Researcher: The target is a DUF550 domain-containing protein from Enterobacteriaceae: MLQGSQPVSKREQVRREHAEWSDKTFGDVGPVGPLKHLSKEALEAAAEPDDLSEWADMQFLLWDAQRRAGISDGEITAAMEEKLKVNMARQWPEPKDGEPRQHLKPAPQTVPDSVISAAVNGIMATYADNAEDCREMVRTHVEQACRAAIQESGHG

The starting design is a 93-residue minibinder: MSEEDFEFIREALKELFEKVKKAKSRKEIKEVLKENFRKVLGHPYEDPEDYVYVLNVLMDVSLWLLFNKEKGVTLEEFMKYVDMKLEELKKKQ

Here is the predicted structure of the unmutated complex.
Amino acid sequence: MLQGSQPVSKREQVRREHAEWSDKTFGDVGPVGPLKHLSKEALEAAAEPDDLSEWADMQFLLWDAQRRAGISDGEITAAMEEKLKVNMARQWPEPKDGEPRQHLKPAPQTVPDSVISAAVNGIMATYADNAEDCREMVRTHVEQACRAAIQESGHG
Amino acid sequence: MSEEDFEFIREALKELFEKVKKAKSRKEIKEVLKENFRKVLGHPYEDPEDYVYVLNVLMDVSLWLLFNKEKGVTLEEFMKYVDMKLEELKKKQ
Repeated sequence: MLQGSQPVSKREQVRREHAEWSDKTFGDVGPVGPLKHLSKEALEAAAEPDDLSEWADMQFLLWDAQRRAGISDGEITAAMEEKLKVNMARQWPEPKDGEPRQHLKPAPQTVPDSVISAAVNGIMATYADNAEDCREMVRTHVEQACRAAIQESGHG
Repeated sequence: MSEEDFEFIREALKELFEKVKKAKSRKEIKEVLKENFRKVLGHPYEDPEDYVYVLNVLMDVSLWLLFNKEKGVTLEEFMKYVDMKLEELKKKQ
């Protein structure tokens, strides 16, 4: 009988050996332990980013956590593709070297449509009626409404 | 506000110019403005006060554009006005 001849990469061999060792050593546990350990290991790697052994430890912990969570490589790859599209469309503040990168908070509702409509209606009335003398009164009203909406949204 | 926030706003206002130029009715202009405001104010700014500052810029540049579009204003002229308003905003921060 001929088996399939697709070679398993060295990376995949090491991953499988680690999985077998982890099962024997820790038993039937979930992904939370490896994830908490990964958090600590990431800080150790940040202190010594040139130390390849720290990078290896992180990779093992992430592989183990994924496997124990029941997440297949196909599933995580699809999730990564979708997340990459989202992240590429998102705005990021200027990073500070040595600090965690944070995207700007996606506000689910930042400025409500009622405020937008009031602003646009005010612009149209000012323009169509040639009523520039009402411009600042419209601005003041719309600003107050916007601040109220933003403050209420931020307090949630 | 970051330089990326300002670049986003500049690009959105280039789109506003082109859409207002193509609009054939007051109703179309109103809808173009609403969509532009939703896009720009839907962007996640870090400081809540930035939403108010950005709203003010949008109101100013939109009204300026409407009053000047019949005079044959160019994209370049509009963007000079936009950049002036964005520089004023940078200094308030």

Where do they meet?

Modeller: The binder's second and third helices lie against a mostly helical site. Binder L33, F37, L55, M59 and L63 cover a nonpolar patch that includes target I116, V120, I123 and V142. Around it, binder R38 pairs with target D113, binder E49 with target R147, and binder D60 with target R135 and R139. All structures and changes in binding here are computed, not measured.

Researcher: Each variant is compared with the template, the best design so far. What do the binder substitutions E4R and L55I do to binding?

Modeller: Predicted binding holds steady, so the template stays. In helix 1, the new R4 only grazes target Q91. In helix 3, I55 keeps leucine's contact with target V142 but loses C146, a small reshaping that appears to be tolerated.

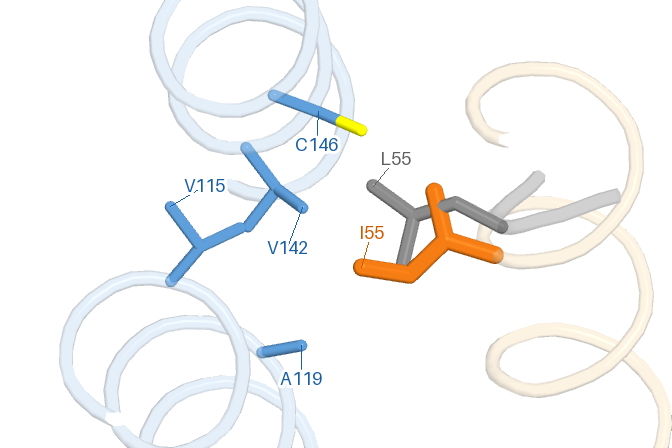
L55I near target V115, A119, V142 and C146, with the old side chain gray, the new one orange and target residues blue. Only one of the repeated predictions is pictured each time, with dashes for its possible hydrogen bonds; the discussion ignores those that don't recur across predictions.

Researcher: Predict the effect of V52D on complex formation.

Modeller: It is predicted to be strongly disfavoured. Binder V52, in helix 3, rests against target E143 and R147, and the variant has no reliable docked arrangement. Aspartate probably removes useful nonpolar surface while putting a negative charge beside E143.

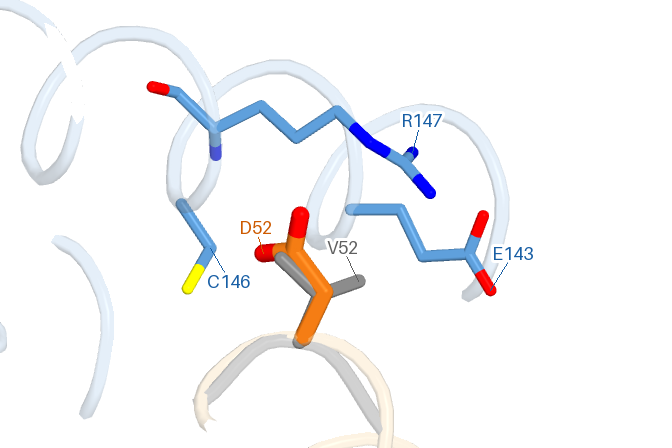
V52D laid onto the earlier design's pose, with target E143, C146 and R147.

Researcher: How does a variant with F8A, V52S and D60G bind compared with the template?

Modeller: Far more weakly, by prediction, and it cannot be placed with confidence. Serine shrinks the nonpolar contact at binder position 52. Glycine removes binder D60's salt bridges to target R135 and R139 and may loosen the helix. Binder F8 has no steady target contact but could support the fold. Any of these might be responsible.

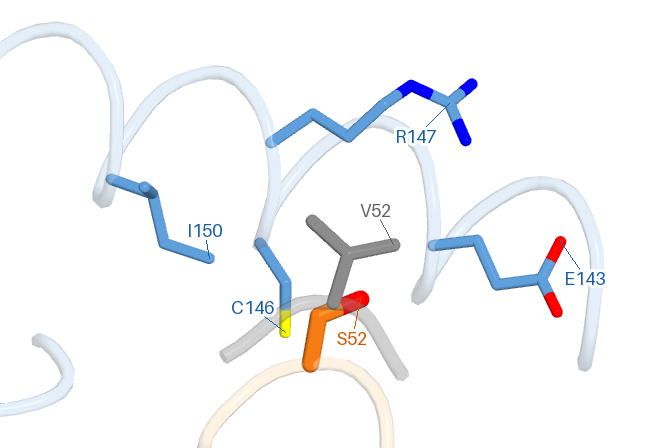
V52S with target E143, C146, R147 and I150.

Researcher: What do V52I, N56F and F67I do to binding?

Modeller: They greatly weaken predicted binding, leaving no trustworthy pose. In the template's helix 3, N56 hydrogen-bonds to target R139 and E143, and F67 lies against target T126, Y127 and E132. Phenylalanine cannot make those hydrogen bonds, and enlarging neighbouring positions 52 and 56 together may crowd the interface, but no substitution is isolated.

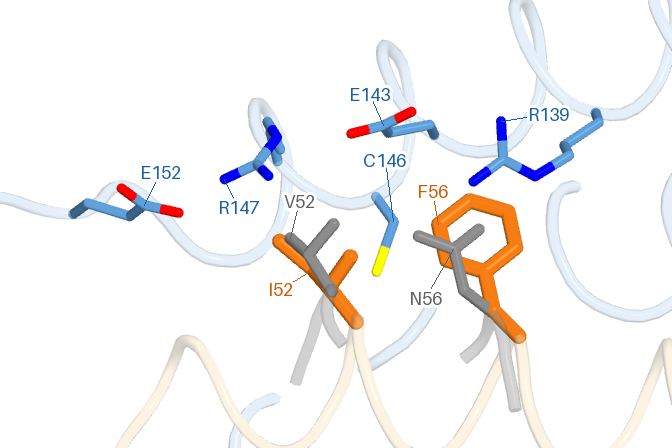
V52I and N56F with target R139, E143, C146, R147 and E152.

Researcher: Predict how N56M alone affects complex formation.

Modeller: It is predicted to be essentially unaffected, and the template stands. Methionine gives up the hydrogen bonds but still lies along target R139 and E143, and it reaches V142. Binder D60 also loses its salt bridge to R139. The added nonpolar contact may roughly offset the polar losses.

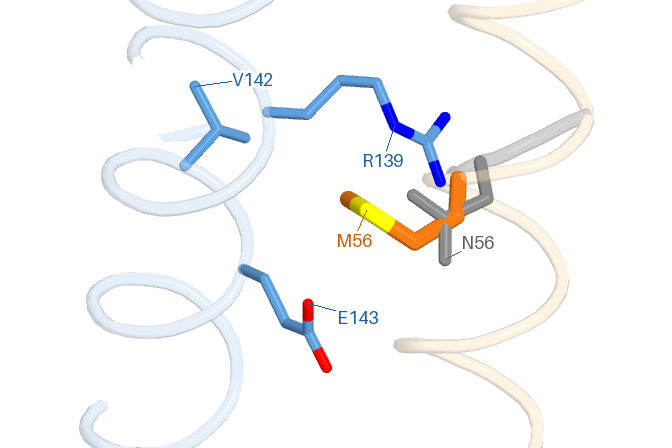
N56M with target R139, V142 and E143.

Researcher: How does the K34L and F67D variant compare with the template?

Modeller: It is predicted to bind more tightly and becomes the template. In helix 2, L34 keeps lysine's contact with target V120 and drops S117. Binder D67 trades the ring's packing for a salt bridge to target R135 and a hydrogen bond to the backbone of A128. That suggests this edge suits a carboxylate, though L34 may contribute. Meanwhile, binder D60 loses its bridge to R135, and binder N56 loses its hydrogen bond to target E143.

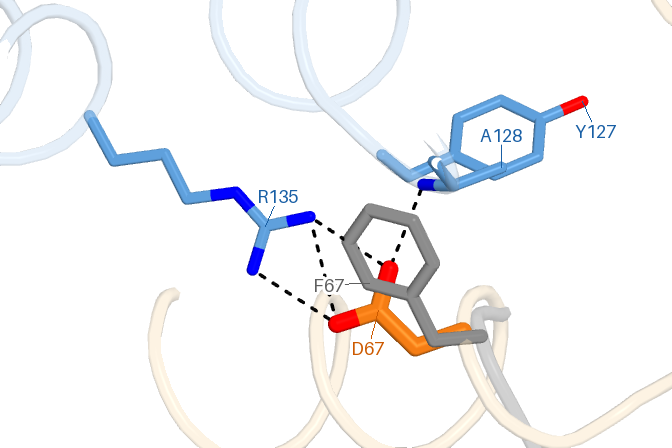
F67D with target Y127, A128 and R135, the old binder laid onto the new pose.

Researcher: What do Y45V and D67N do to binding?

Modeller: They weaken it in the prediction. Binder position 45, in a loop, has no steady target contact either way. N67 resembles aspartate in shape but lacks its charge, and it only brushes target Y127, A128 and R135. The lost salt bridge and hydrogen bond are a likely cause, although Y45V could act through the fold.

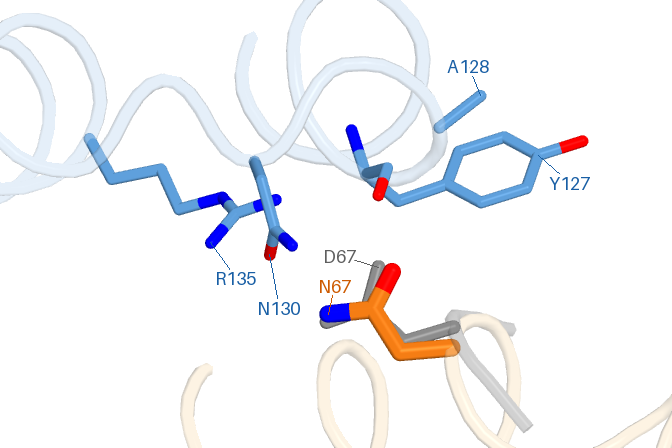
D67N with target Y127, A128, N130 and R135.

Researcher: Predict the effect of Y51M with N56F on complex formation.

Modeller: It is predicted to be disfavoured. In helix 3, M51 keeps tyrosine's contacts with target V111 and I150 and adds Q109 and T110. Binder F56 presses against target R139 and E143, which asparagine now only skims, while binder V52 loses E143. The broader contact doesn't explain the decline; a rigid ring may fit poorly at 56, or the tyrosine may be missed.

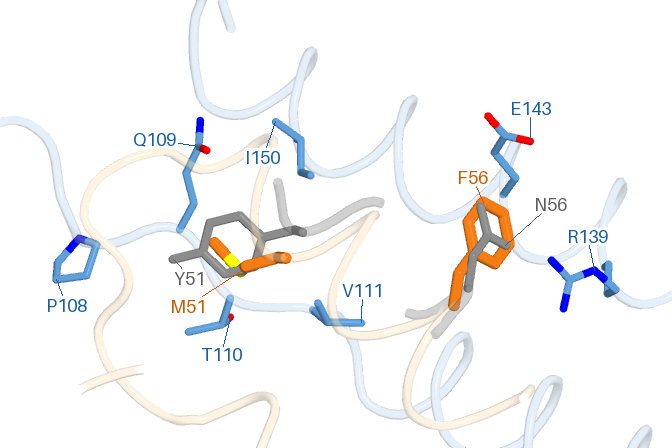
Y51M and N56F with target P108, Q109, T110, V111, R139, E143 and I150.

Researcher: How does the E46K and L63I variant bind relative to the template?

Modeller: More weakly, according to the model. Binder loop residue E46 touches target K105, whereas lysine makes no steady contact, plausibly because like charges repel. In helix 3, I63 keeps target I123 and R135 but loses Y127, and binder D67 loses its hydrogen bond to target A128. Either substitution could be the costly one.

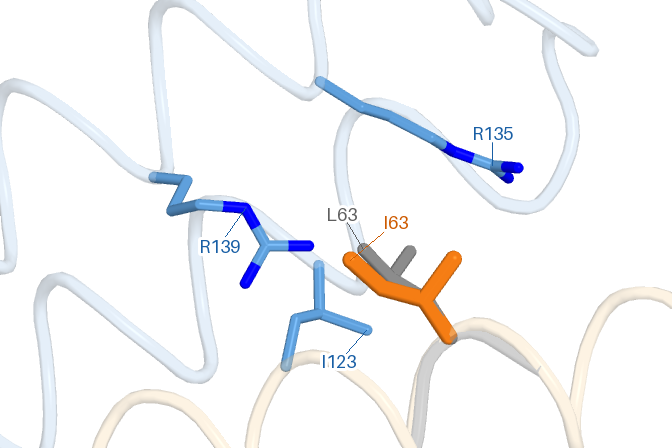
L63I with target I123, R135 and R139, the old binder laid onto the new pose.

Researcher: What do R38K and E46H do to binding?

Modeller: Nothing notable is predicted, so neither is kept. In helix 2, K38 stays against target I116 but loses arginine's salt bridge to D113. Binder H46 hydrogen-bonds to target K105, and binder N56 regains its bond to target E143. These may compensate, or the exposed bridge may be worth little.

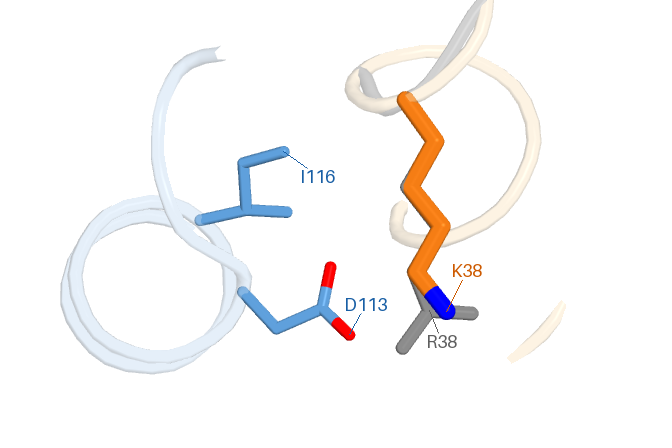
R38K with target D113 and I116, the old binder laid onto the new pose.

Researcher: Predict how L63F affects complex formation.

Modeller: It is predicted to stay about the same, leaving the template in place. The ring keeps target I123 and R135, and binder S62 now meets I123. The contact with target Y127 and binder D67's bond to target A128 both vanish, as they do with isoleucine, so those losses need not lower predicted binding.

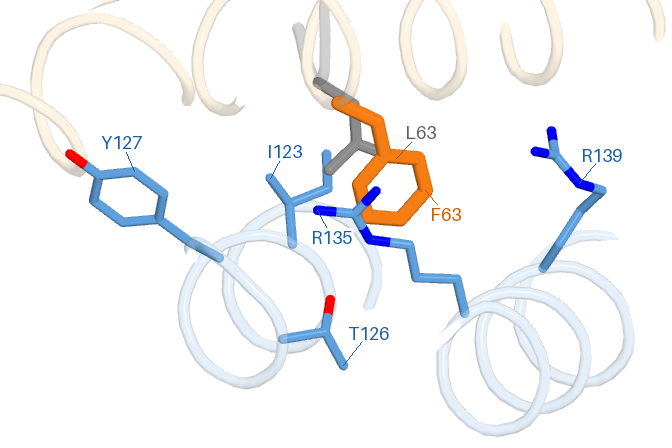
L63F with target I123, T126, Y127, R135 and R139.

Researcher: How does the V52A and L63V variant compare with the template?

Modeller: It is expected to bind more weakly. Binder A52 keeps target R147 but loses E143. Binder V63 keeps target I123 and R135, with the same losses as phenylalanine. Both side chains shrink and may fill the interface less well. Valine, like isoleucine, also branches close to the backbone, which suits a helix less, but neither is tested alone at 63.

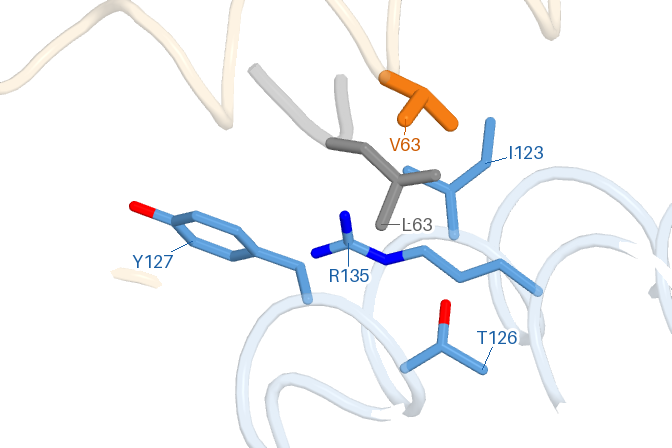
L63V with target I123, T126, Y127 and R135.

Researcher: What does N56M do to binding on the present template?

Modeller: It strengthens predicted binding and is carried forward. Methionine settles along target R139 and E143, whose side chains offer nonpolar stems, although binder V52 loses E143. On the starting design, this substitution sacrifices hydrogen bonds and is neutral. Here asparagine is hardly engaged, so there is probably less to give up.

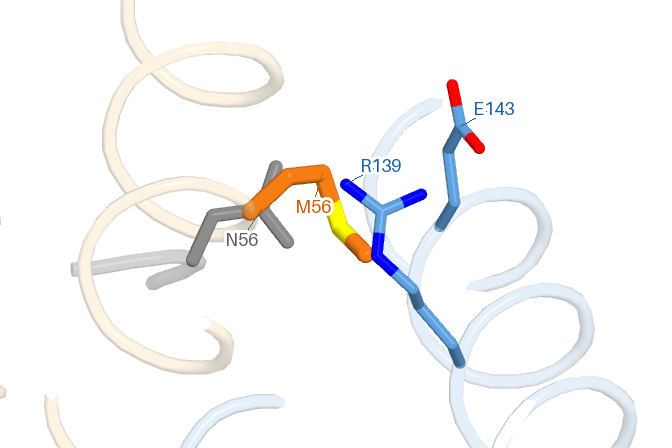
N56M with target R139 and E143.

Researcher: Predict the effect of R26F, F37Y and L63F on complex formation.

Modeller: It is predicted to be favoured, and this variant becomes the template. In helix 2, F26 exchanges arginine's hydrogen bonds to target M124 and Y127 for packing across M124, Y127 and A128, a surface that plausibly suits a ring. Binder Y37 keeps target I116, A119 and V120 but loses I123. Binder F63 covers target I123, T126 and R135 in place of leucine's I123 and Y127. Binder M56 also reaches target V142, while binder D67 loses its bond to target A128. L63F alone is neutral on an earlier template, which hints at the other substitutions or the combination without settling the credit.

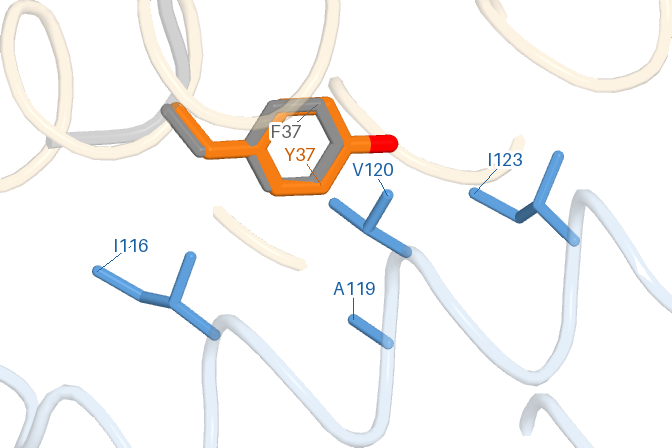
F37Y with target I116, A119, V120 and I123.

Researcher: How does the P48A variant bind compared with the template?

Modeller: Much the same, by prediction, so proline stays. Binder P48, early in helix 3, leans on target Q109, while alanine only brushes Q109, I150 and H155. This peripheral contact seems to matter little.

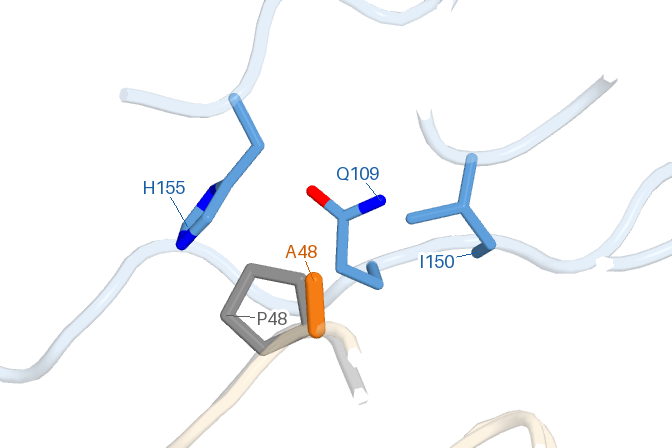
P48A with target Q109, I150 and H155.

Researcher: What does L66H do to binding?

Modeller: It weakens predicted binding. Leucine and histidine both sit against target Y127 from helix 3, so the contacts alone don't explain it. The more polar histidine may be a poorer partner for the aromatic ring.

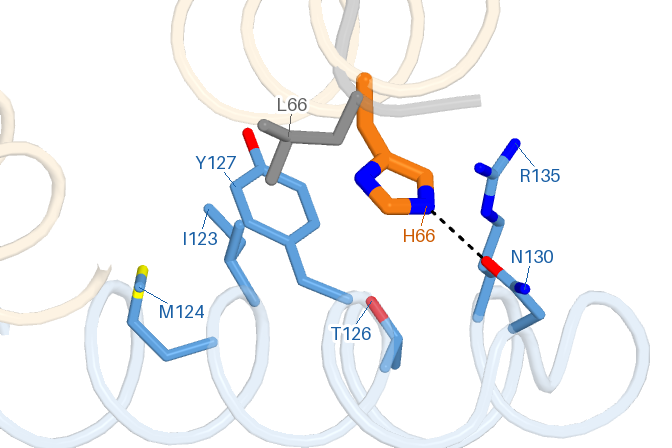
L66H with target I123, M124, T126, Y127, N130 and R135.

Researcher: Which design is best overall?

Modeller: The one carrying R26F, K34L, F37Y, N56M, L63F and F67D. It is predicted to bind far better than the start, with a confidently modelled interface: MSEEDFEFIREALKELFEKVKKAKSFKEIKEVLLENYRKVLGHPYEDPEDYVYVLMVLMDVSFWLLDNKEKGVTLEEFMKYVDMKLEELKKKQ

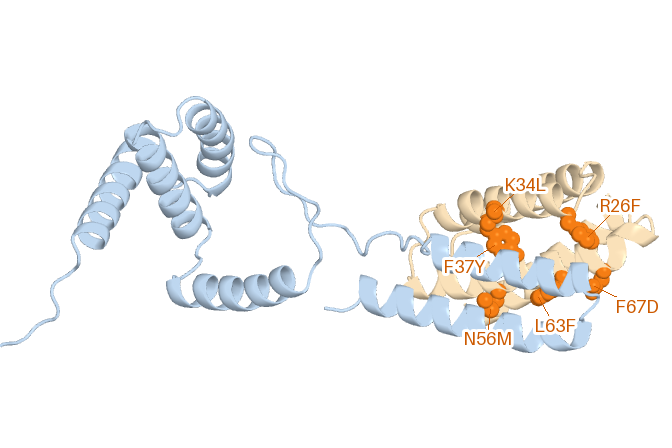
The final complex, with the target pale blue, the binder pale orange and side chains that differ from the start as orange spheres.

Researcher: What does this target want from a binder?

Modeller: The predictions favour broad nonpolar coverage of the target surface from I116 to Y127 and around V142. Binder L33, L34, L41, L55 and M59 supply it, along with rings at 26, 37 and 63, though several of these are never tested individually. They favour leucine over histidine at 66, valine at 52, and flexible methionine at 56 once asparagine's hydrogen bonding has faded.

Around that patch, they favour acidic side chains facing the target's arginines: binder D67 with R135, and the retained D60 with R139 and E49 with R147. Binder positions 38 and 48 look more forgiving.

The clearest thing to avoid is aspartate at binder position 52. Other replacements there, lysine at 46, methionine at 51, phenylalanine at 56, glycine at 60, isoleucine or valine at 63, and asparagine at 67 all appear in variants predicted to bind more weakly, but always alongside other substitutions.